Side-chain replacements in a minibinder against LrpA

The target is the archaeal HTH-type transcriptional regulator LrpA.

Target sequence: MENPKIDQKDREIIGELISNSRQTVGQLARKIGMPPTTIHNRIKKLEHARIIKNYTANINYKKLGRPVMAFIGITVTYNIEGKKIRQMEVAEKVKSLEGVREVTILTGGMDILAKVLAKDIDDLNEIVTEKLRDIDGVDKTQTMIVLTEI

Starting minibinder sequence: SDKVREIIIKEDGDITSIKVKLDSGILNMEIIRKKDKKGNLIAMLTVPSKDLNSPLAVKIVKKVYKLLLSLPEFKASKEELRRAILSN

Predicted structure:
């Protein structure tokens, strides 16, 4: 069920923010045909309802000295010496590692997919062979180094 | 002292499989090159993490990665791959 009181104008505001979230309230007001105070109040309601979760930036990490992008496929073992291991717990520990940007739990052949941005292959190798190995429940990993940015 | 003992390269469709036998173990690499319907190239170099178990294995991955980045469409011949793997 949709969050109550989301109407077509709210959807228009969402669409504009997806395109450019640095637009001013005044710019949005003109585009949508509503008073600036109404736009402001609607945005605040969308934030309160967690429809707008946060605001962030897309970063060109190549220009910040992290040109190596890789996806690491991780399988999780569910039992280590009688101790049950939870996928969510493993995923959270993977997410906390430096250089790891995104972590997703999957169905299918691998359990966790992690997006990593590294300075070079040595940096990537340290994450894969040292830091990931220390996490209880990490079984096998496969490193997929991106040659073409997708 | 770790050394390259054998290099096996097999090409099958969009995938080039490289197996490098070292004194320290076996390094498996795959180069995946695939064009979508619009002609955009999708390419990856894949390595099982367990194969990154020695400085020589890591060095070889670095050299293959560097070679691929230097070539149009990341397309390396078997000879170029062997040369990169064996280079100092």

All structures and binding outcomes here are computed predictions, and none comes from an experiment.

The first variant carries L68E in the binder's first helix, where the leucine rests against target L147. With this replacement, the modelled complex appears about as stable as that of the starting design, which remains the incumbent, the best design so far. The glutamate still lies against L147, while binder M44 gains contact with target F71 and V146, and binder L69 with target L147. The methylene groups of glutamate may supply enough of the nonpolar surface that leucine offers.

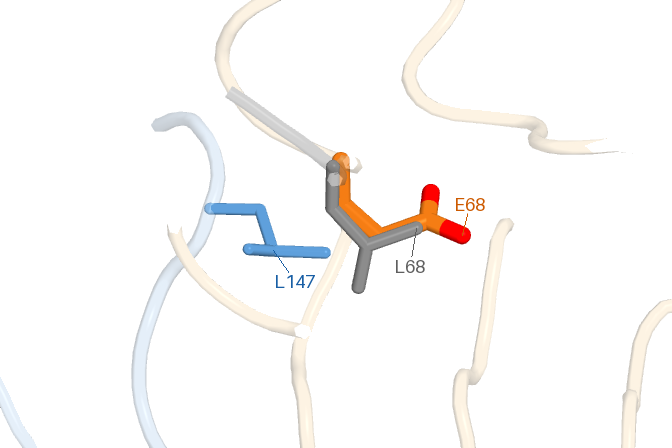
L68E beside target L147, with the old side chain in gray, the new one in orange and target residues in blue. Dashes in these pictures mark polar contacts in a single prediction; the discussion ignores those that don't recur across predictions.

A43L alters the binder's fourth strand, where the alanine makes backbone hydrogen bonds with target L147 and T148 and sits against L147. All told, this variant is predicted to bind much more weakly than the incumbent. It has no reliable placement on the target, so its contacts are unknown. A plausible reading is that the paired backbones leave room for a methyl group but not for leucine.

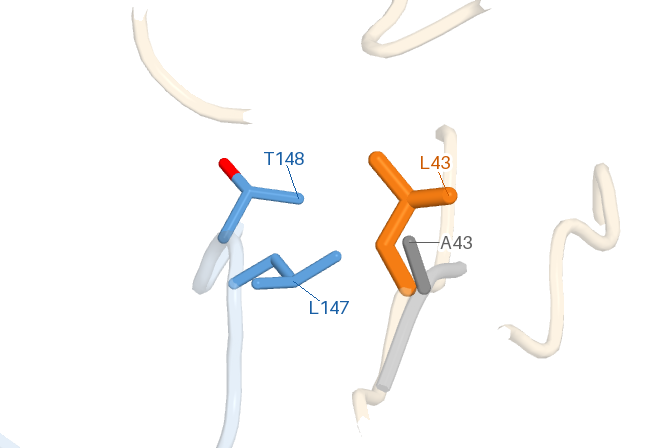
A43L with target L147 and T148.

L69I changes a leucine in the first helix that only grazes target L147. Predicted affinity, with the incumbent as reference, is roughly maintained, and the replacement is not kept. Isoleucine makes the same marginal contact, so the shape of this side chain probably matters little.

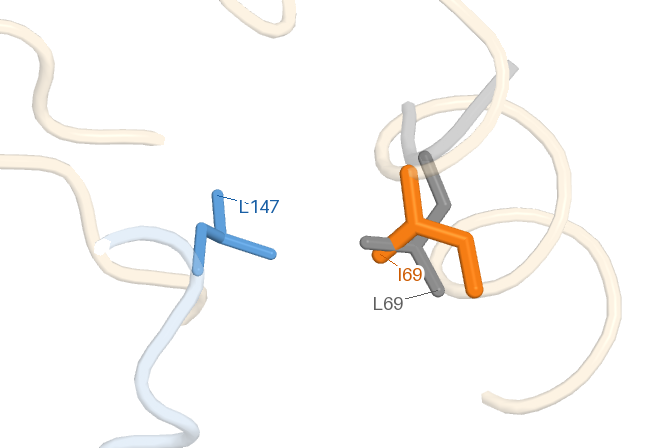
L69I with target L147.

The next variant combines I42L and A43L on the fourth strand, where binder I42 touches target I150 and A43 pairs with target L147 and T148. Much weaker binding is computed for the pair, and no dependable bound structure emerges. Because A43L alone causes a large loss, it could account for this one, leaving the effect of I42L unresolved.

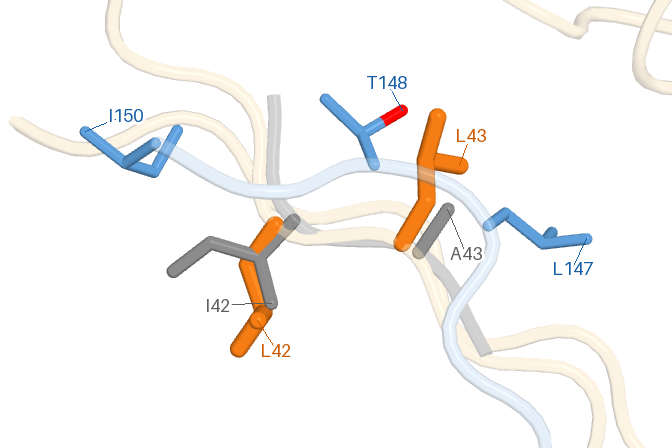
I42L and A43L with target L147, T148 and I150.

V47E lies farther along the same strand, at a valine whose backbone hydrogen-bonds to that of target T143. Per the model, binding moves sharply downward relative to the incumbent. The arrangement of the complex becomes uncertain. The side chain is near target I145, and burying a carboxylate in such nonpolar surroundings would likely cost hydration with little in return.

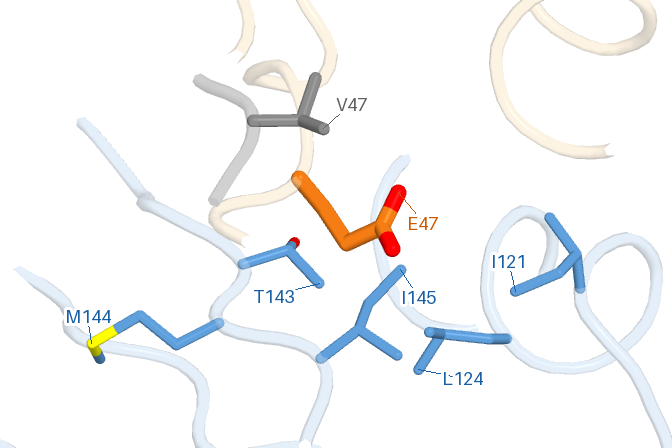
V47E laid onto the earlier design's pose, with target I121, L124, T143, M144 and I145.

A43K puts lysine in place of the strand alanine that pairs with target L147 and T148. With this replacement, predicted binding gets worse. The lysine cannot be located with confidence. The loss is smaller than with leucine, but a penalty for both a charged and a nonpolar side chain suggests that size is the shared problem.

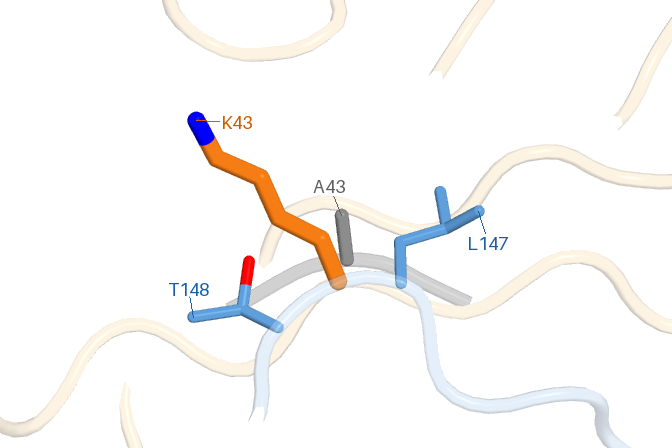
A43K with target L147 and T148.

T46I replaces a fourth-strand threonine lying against target Q142 and M144. Carrying it, the modelled complex appears about as stable as the incumbent's, and the threonine stays. Isoleucine touches the same target residues. Elsewhere, binder N40 meets target I150 and binder V58 loses target N125. The threonine hydroxyl seems to add little, since a nonpolar side chain serves equally well.

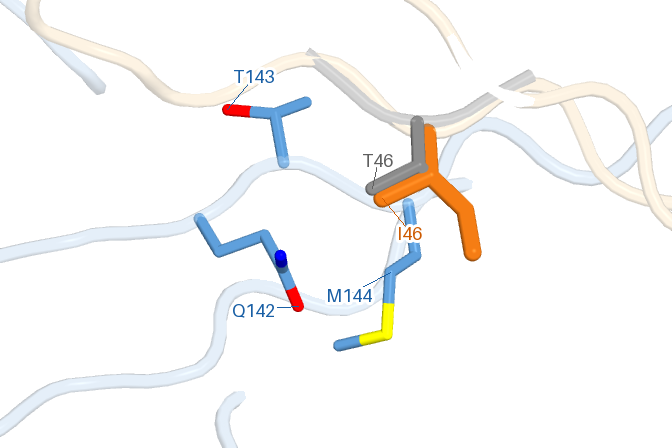
T46I with target Q142, T143 and M144.

V61R changes a first-helix valine in faint contact with target I121 and I145. Overall, the variant is expected to bind far more weakly than the incumbent. Its binding mode is unresolved, but a long, charged arginine probably fits poorly beside these isoleucines. Even a residue with little direct contact can have limited freedom to change.

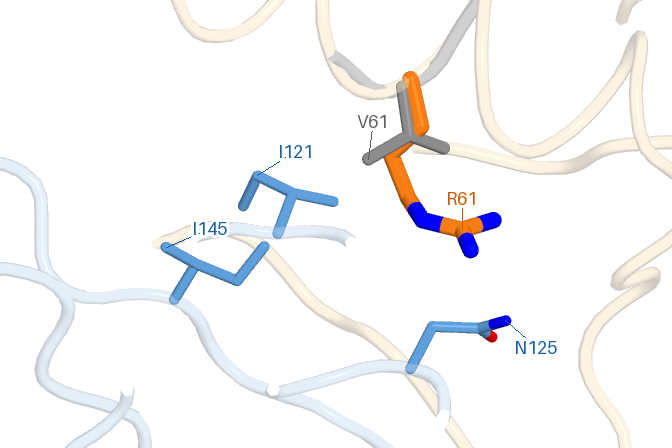
V61R laid onto the earlier design's pose, with target I121, N125 and I145.

V47Q places a neutral amide at the strand position where valine pairs with the backbone of target T143. Computed affinity decreases greatly from that of the incumbent, and the variant has no trustworthy docked position. As glutamine and glutamate both fare badly, the likely difficulty is polarity in general, beyond negative charge alone.

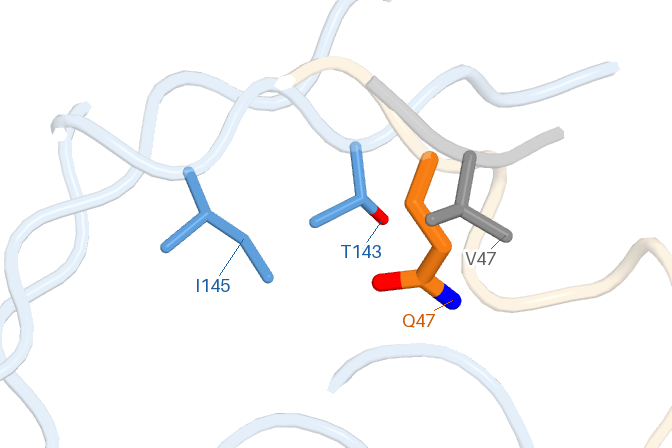
V47Q laid onto the earlier design's pose, with target T143 and I145.

S49L falls in the loop just after the fourth strand. The serine sits against target T141, pairs with it backbone to backbone, and uses its hydroxyl to bond with the T141 backbone and the side chains of target T141 and T143. The computation gives weaker binding for S49L. No new contacts can be assigned securely, but leucine has no hydroxyl, and losing those side-chain hydrogen bonds is a reasonable explanation.

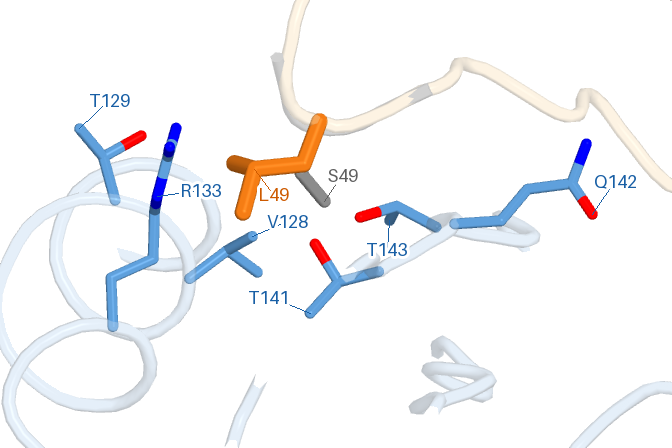
S49L with target V128, T129, R133, T141, Q142 and T143.

M44S and F74E are made together. Binder M44, on the fourth strand, brushes target M144, I145, V146 and L147, and binder F74, in a loop, leans on target L147. Modelled binding moves steeply downward from the incumbent, with no well-defined complex. Both replacements trade a large nonpolar side chain for a polar one and may uncover the target's hydrophobic surface, though their separate effects cannot be distinguished.

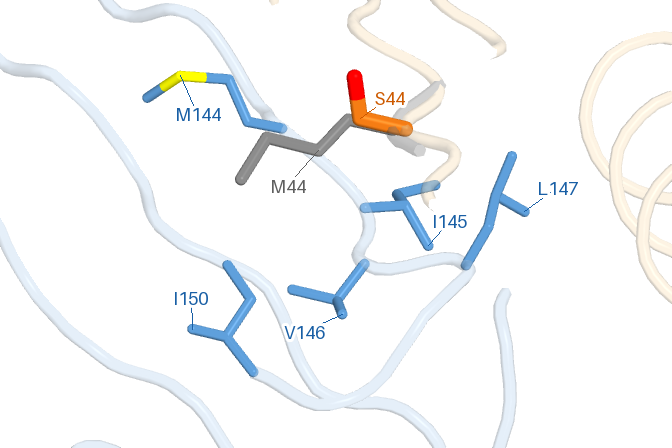
M44S, with the variant laid onto the earlier design's pose, beside target M144, I145, V146, L147 and I150.

L45F enlarges a fourth-strand leucine that both touches target I145 and hydrogen-bonds to its backbone. Here, predicted binding gets worse. The position of the binder on the target is left in doubt. Since phenylalanine is also hydrophobic, the cause may be shape, with the rigid ring crowding the paired strands.

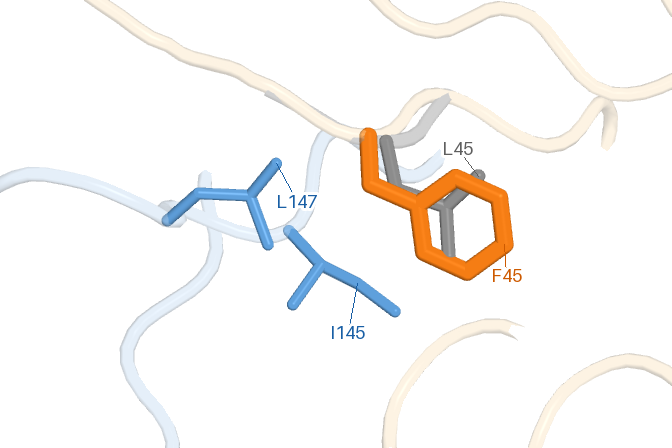
L45F with target I145 and L147.

Another variant joins M44F with Y65R. Binder M44 skims the target from M144 to L147, while Y65, in the first helix, contacts target V68, I121, I145 and L147. Carrying both replacements, the modelled complex appears more stable, and this variant becomes the incumbent. F44 settles against target F71, M144 and V146, whereas R65 retains only target I121. Binder L69 gains contact with target L147, and binder A43 loses its backbone pairing with target T148. The aromatic ring plausibly covers a hydrophobic patch that methionine hardly uses, but neither replacement is tested alone, so the gain belongs to the pair.

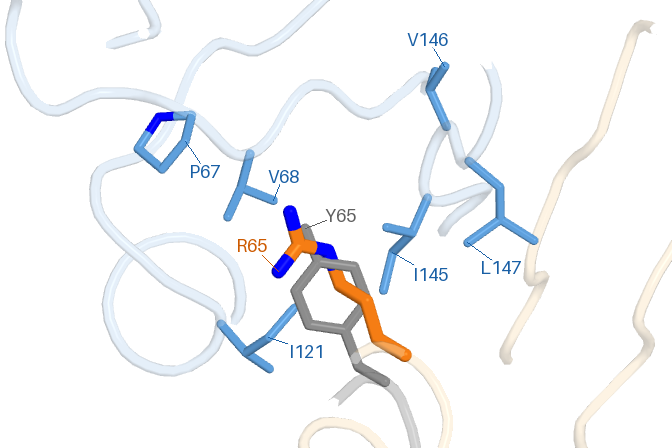
Y65R with target P67, V68, I121, I145, V146 and L147.

On this background, T46S removes a methyl group from the strand threonine that contacts target Q142 and M144. All told, the variant is predicted to bind much more strongly, and it is carried forward as the incumbent. Serine stays against M144 and forms a hydrogen bond to Q142. Its binder neighbours also engage: the V47 backbone bonds to target Q142, P48 touches Q142, and S49 bonds to the backbone of target T143. Threonine and isoleucine both branch at the beta carbon, so the smaller, unbranched serine may be freer to orient its hydroxyl and let Q142 approach the strand.

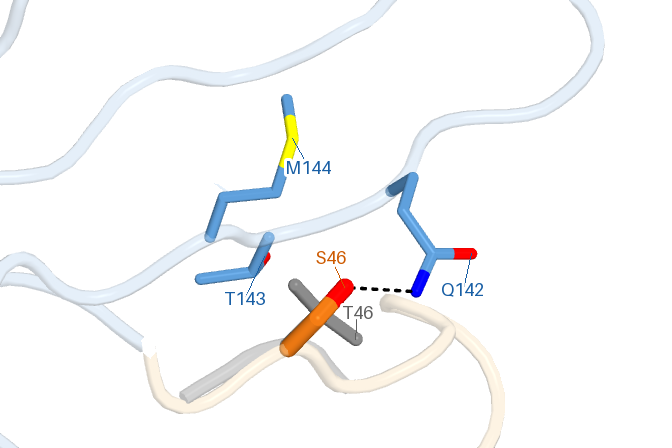
T46S with target Q142, T143 and M144.

L69K replaces the first-helix leucine that now rests on target L147. Predicted affinity is approximately maintained, and the incumbent is unchanged. Lysine scarcely reaches L147, while binder S49 picks up a contact with target V128. Together with L69I, this suggests that position 69 is peripheral, perhaps because other binder residues already cover L147.

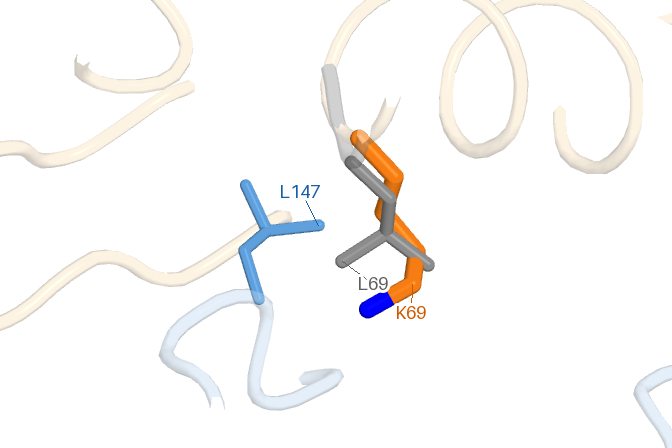
L69K with target L147.

V47F introduces an aromatic ring at the strand valine, whose backbone now bonds to target Q142 and T143. Tighter binding is computed for this variant, which becomes the incumbent. Phenylalanine preserves those bonds and adds side-chain contact with target T143 and I145. Binder L52 now touches target N125 and bonds to it through its own backbone, and binder V61 meets target I121. Binder P48 and R65 lose their contacts with target Q142 and I121, respectively. Set beside glutamate and glutamine, the result points to a nonpolar site with more room than valine fills.

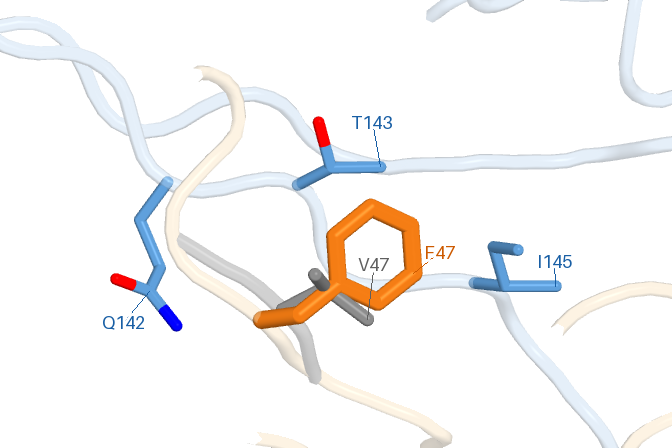
V47F with target Q142, T143 and I145.

S49T adds a methyl group to the loop serine that hydrogen-bonds with target T141 and T143. Per the model, binding moves neither up nor down to any clear degree, so serine is retained. Threonine keeps the hydrogen bonds and also touches target V128. Binder R65 regains target I121 as binder V61 loses it, and the backbone bond from binder L52 to target N125 disappears. The preserved hydroxyl probably explains why threonine is tolerated where leucine is not.

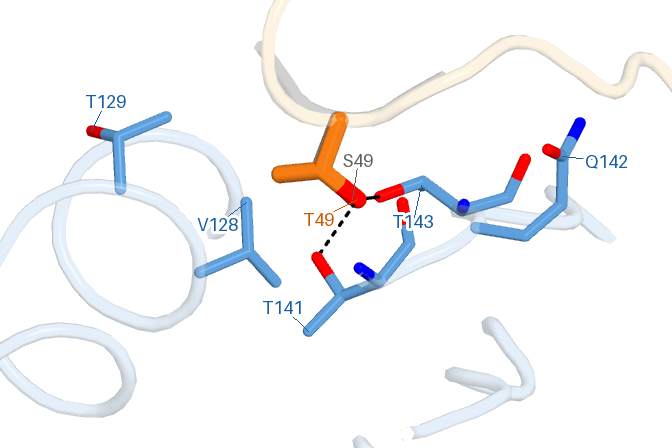
S49T with target V128, T129, T141, Q142 and T143.

P48E and S49Y together alter the end of the fourth strand and the adjoining loop. The proline lightly touches target T141 and Q142, and the serine bonds to target T141 and T143. For this pair, predicted binding gets much worse. E48 only grazes T141, and Y49 lies against target N125 and T129 without any of the serine's hydrogen bonds. Binder L52 parts from target N125 and binder V61 from target I121, although binder R65 regains I121. Tyrosine likely holds its hydroxyl too far out to stand in for serine, but replacing the rigid proline may also contribute.

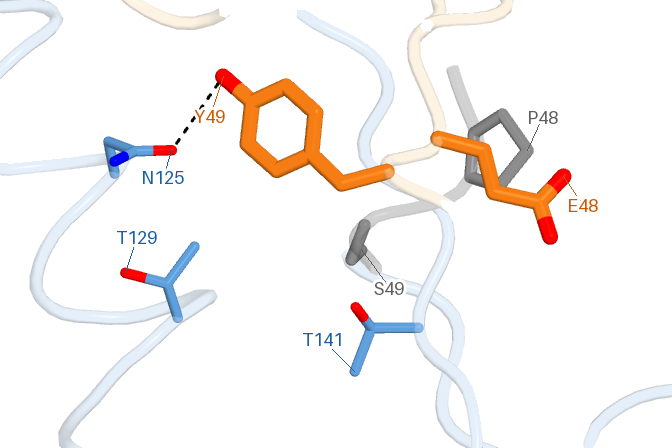
P48E and S49Y, with the old binder laid onto the new pose, beside target N125, T129 and T141.

The best design overall carries M44F, T46S, V47F and Y65R. It is predicted to bind far more strongly than the starting design, and its interface is modelled with confidence.

Final minibinder sequence: SDKVREIIIKEDGDITSIKVKLDSGILNMEIIRKKDKKGNLIAFLSFPSKDLNSPLAVKIVKKVRKLLLSLPEFKASKEELRRAILSN

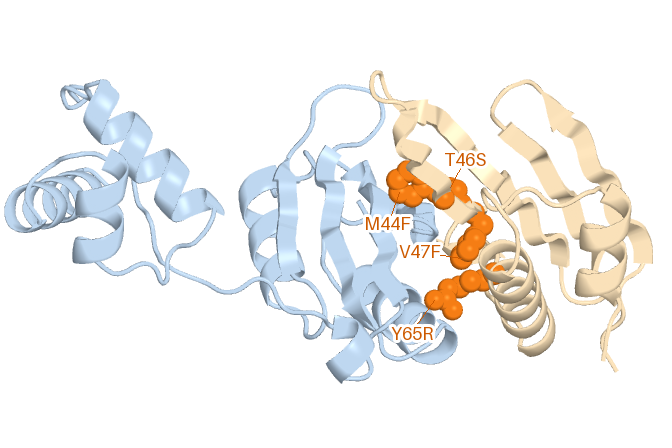
The final complex, with the target in pale blue, the binder in pale orange and the side chains that differ from the start as orange spheres.

The predictions favor a binder whose fourth strand and following loop run along target T141 to T148, with backbone hydrogen bonds from binder positions 41, 43, 45, 47 and 49. Along this stretch they prefer a small alanine at 43, leucine over phenylalanine at 45, and a large nonpolar ring at 47 against target T143 and I145. Near target T141, Q142 and T143, they favor short hydroxyl side chains: serine at binder position 46, and serine or threonine at 49. Binder F44, covering target F71, M144 and V146, is favored in combination with R65.

Around the strand, the best model places binder V61 and K62 against target I121, a salt bridge between K62 and target D122, binder L52 against target N125, and binder F74 against target L147 and T148. Positions 52 and 62 are untested, while 68 and 69 accept the charged residues tried with little predicted change. The predictions disfavor bulk at binder position 43, polar side chains at 47, arginine at 61, large residues at 49, and making 44 and 74 polar together.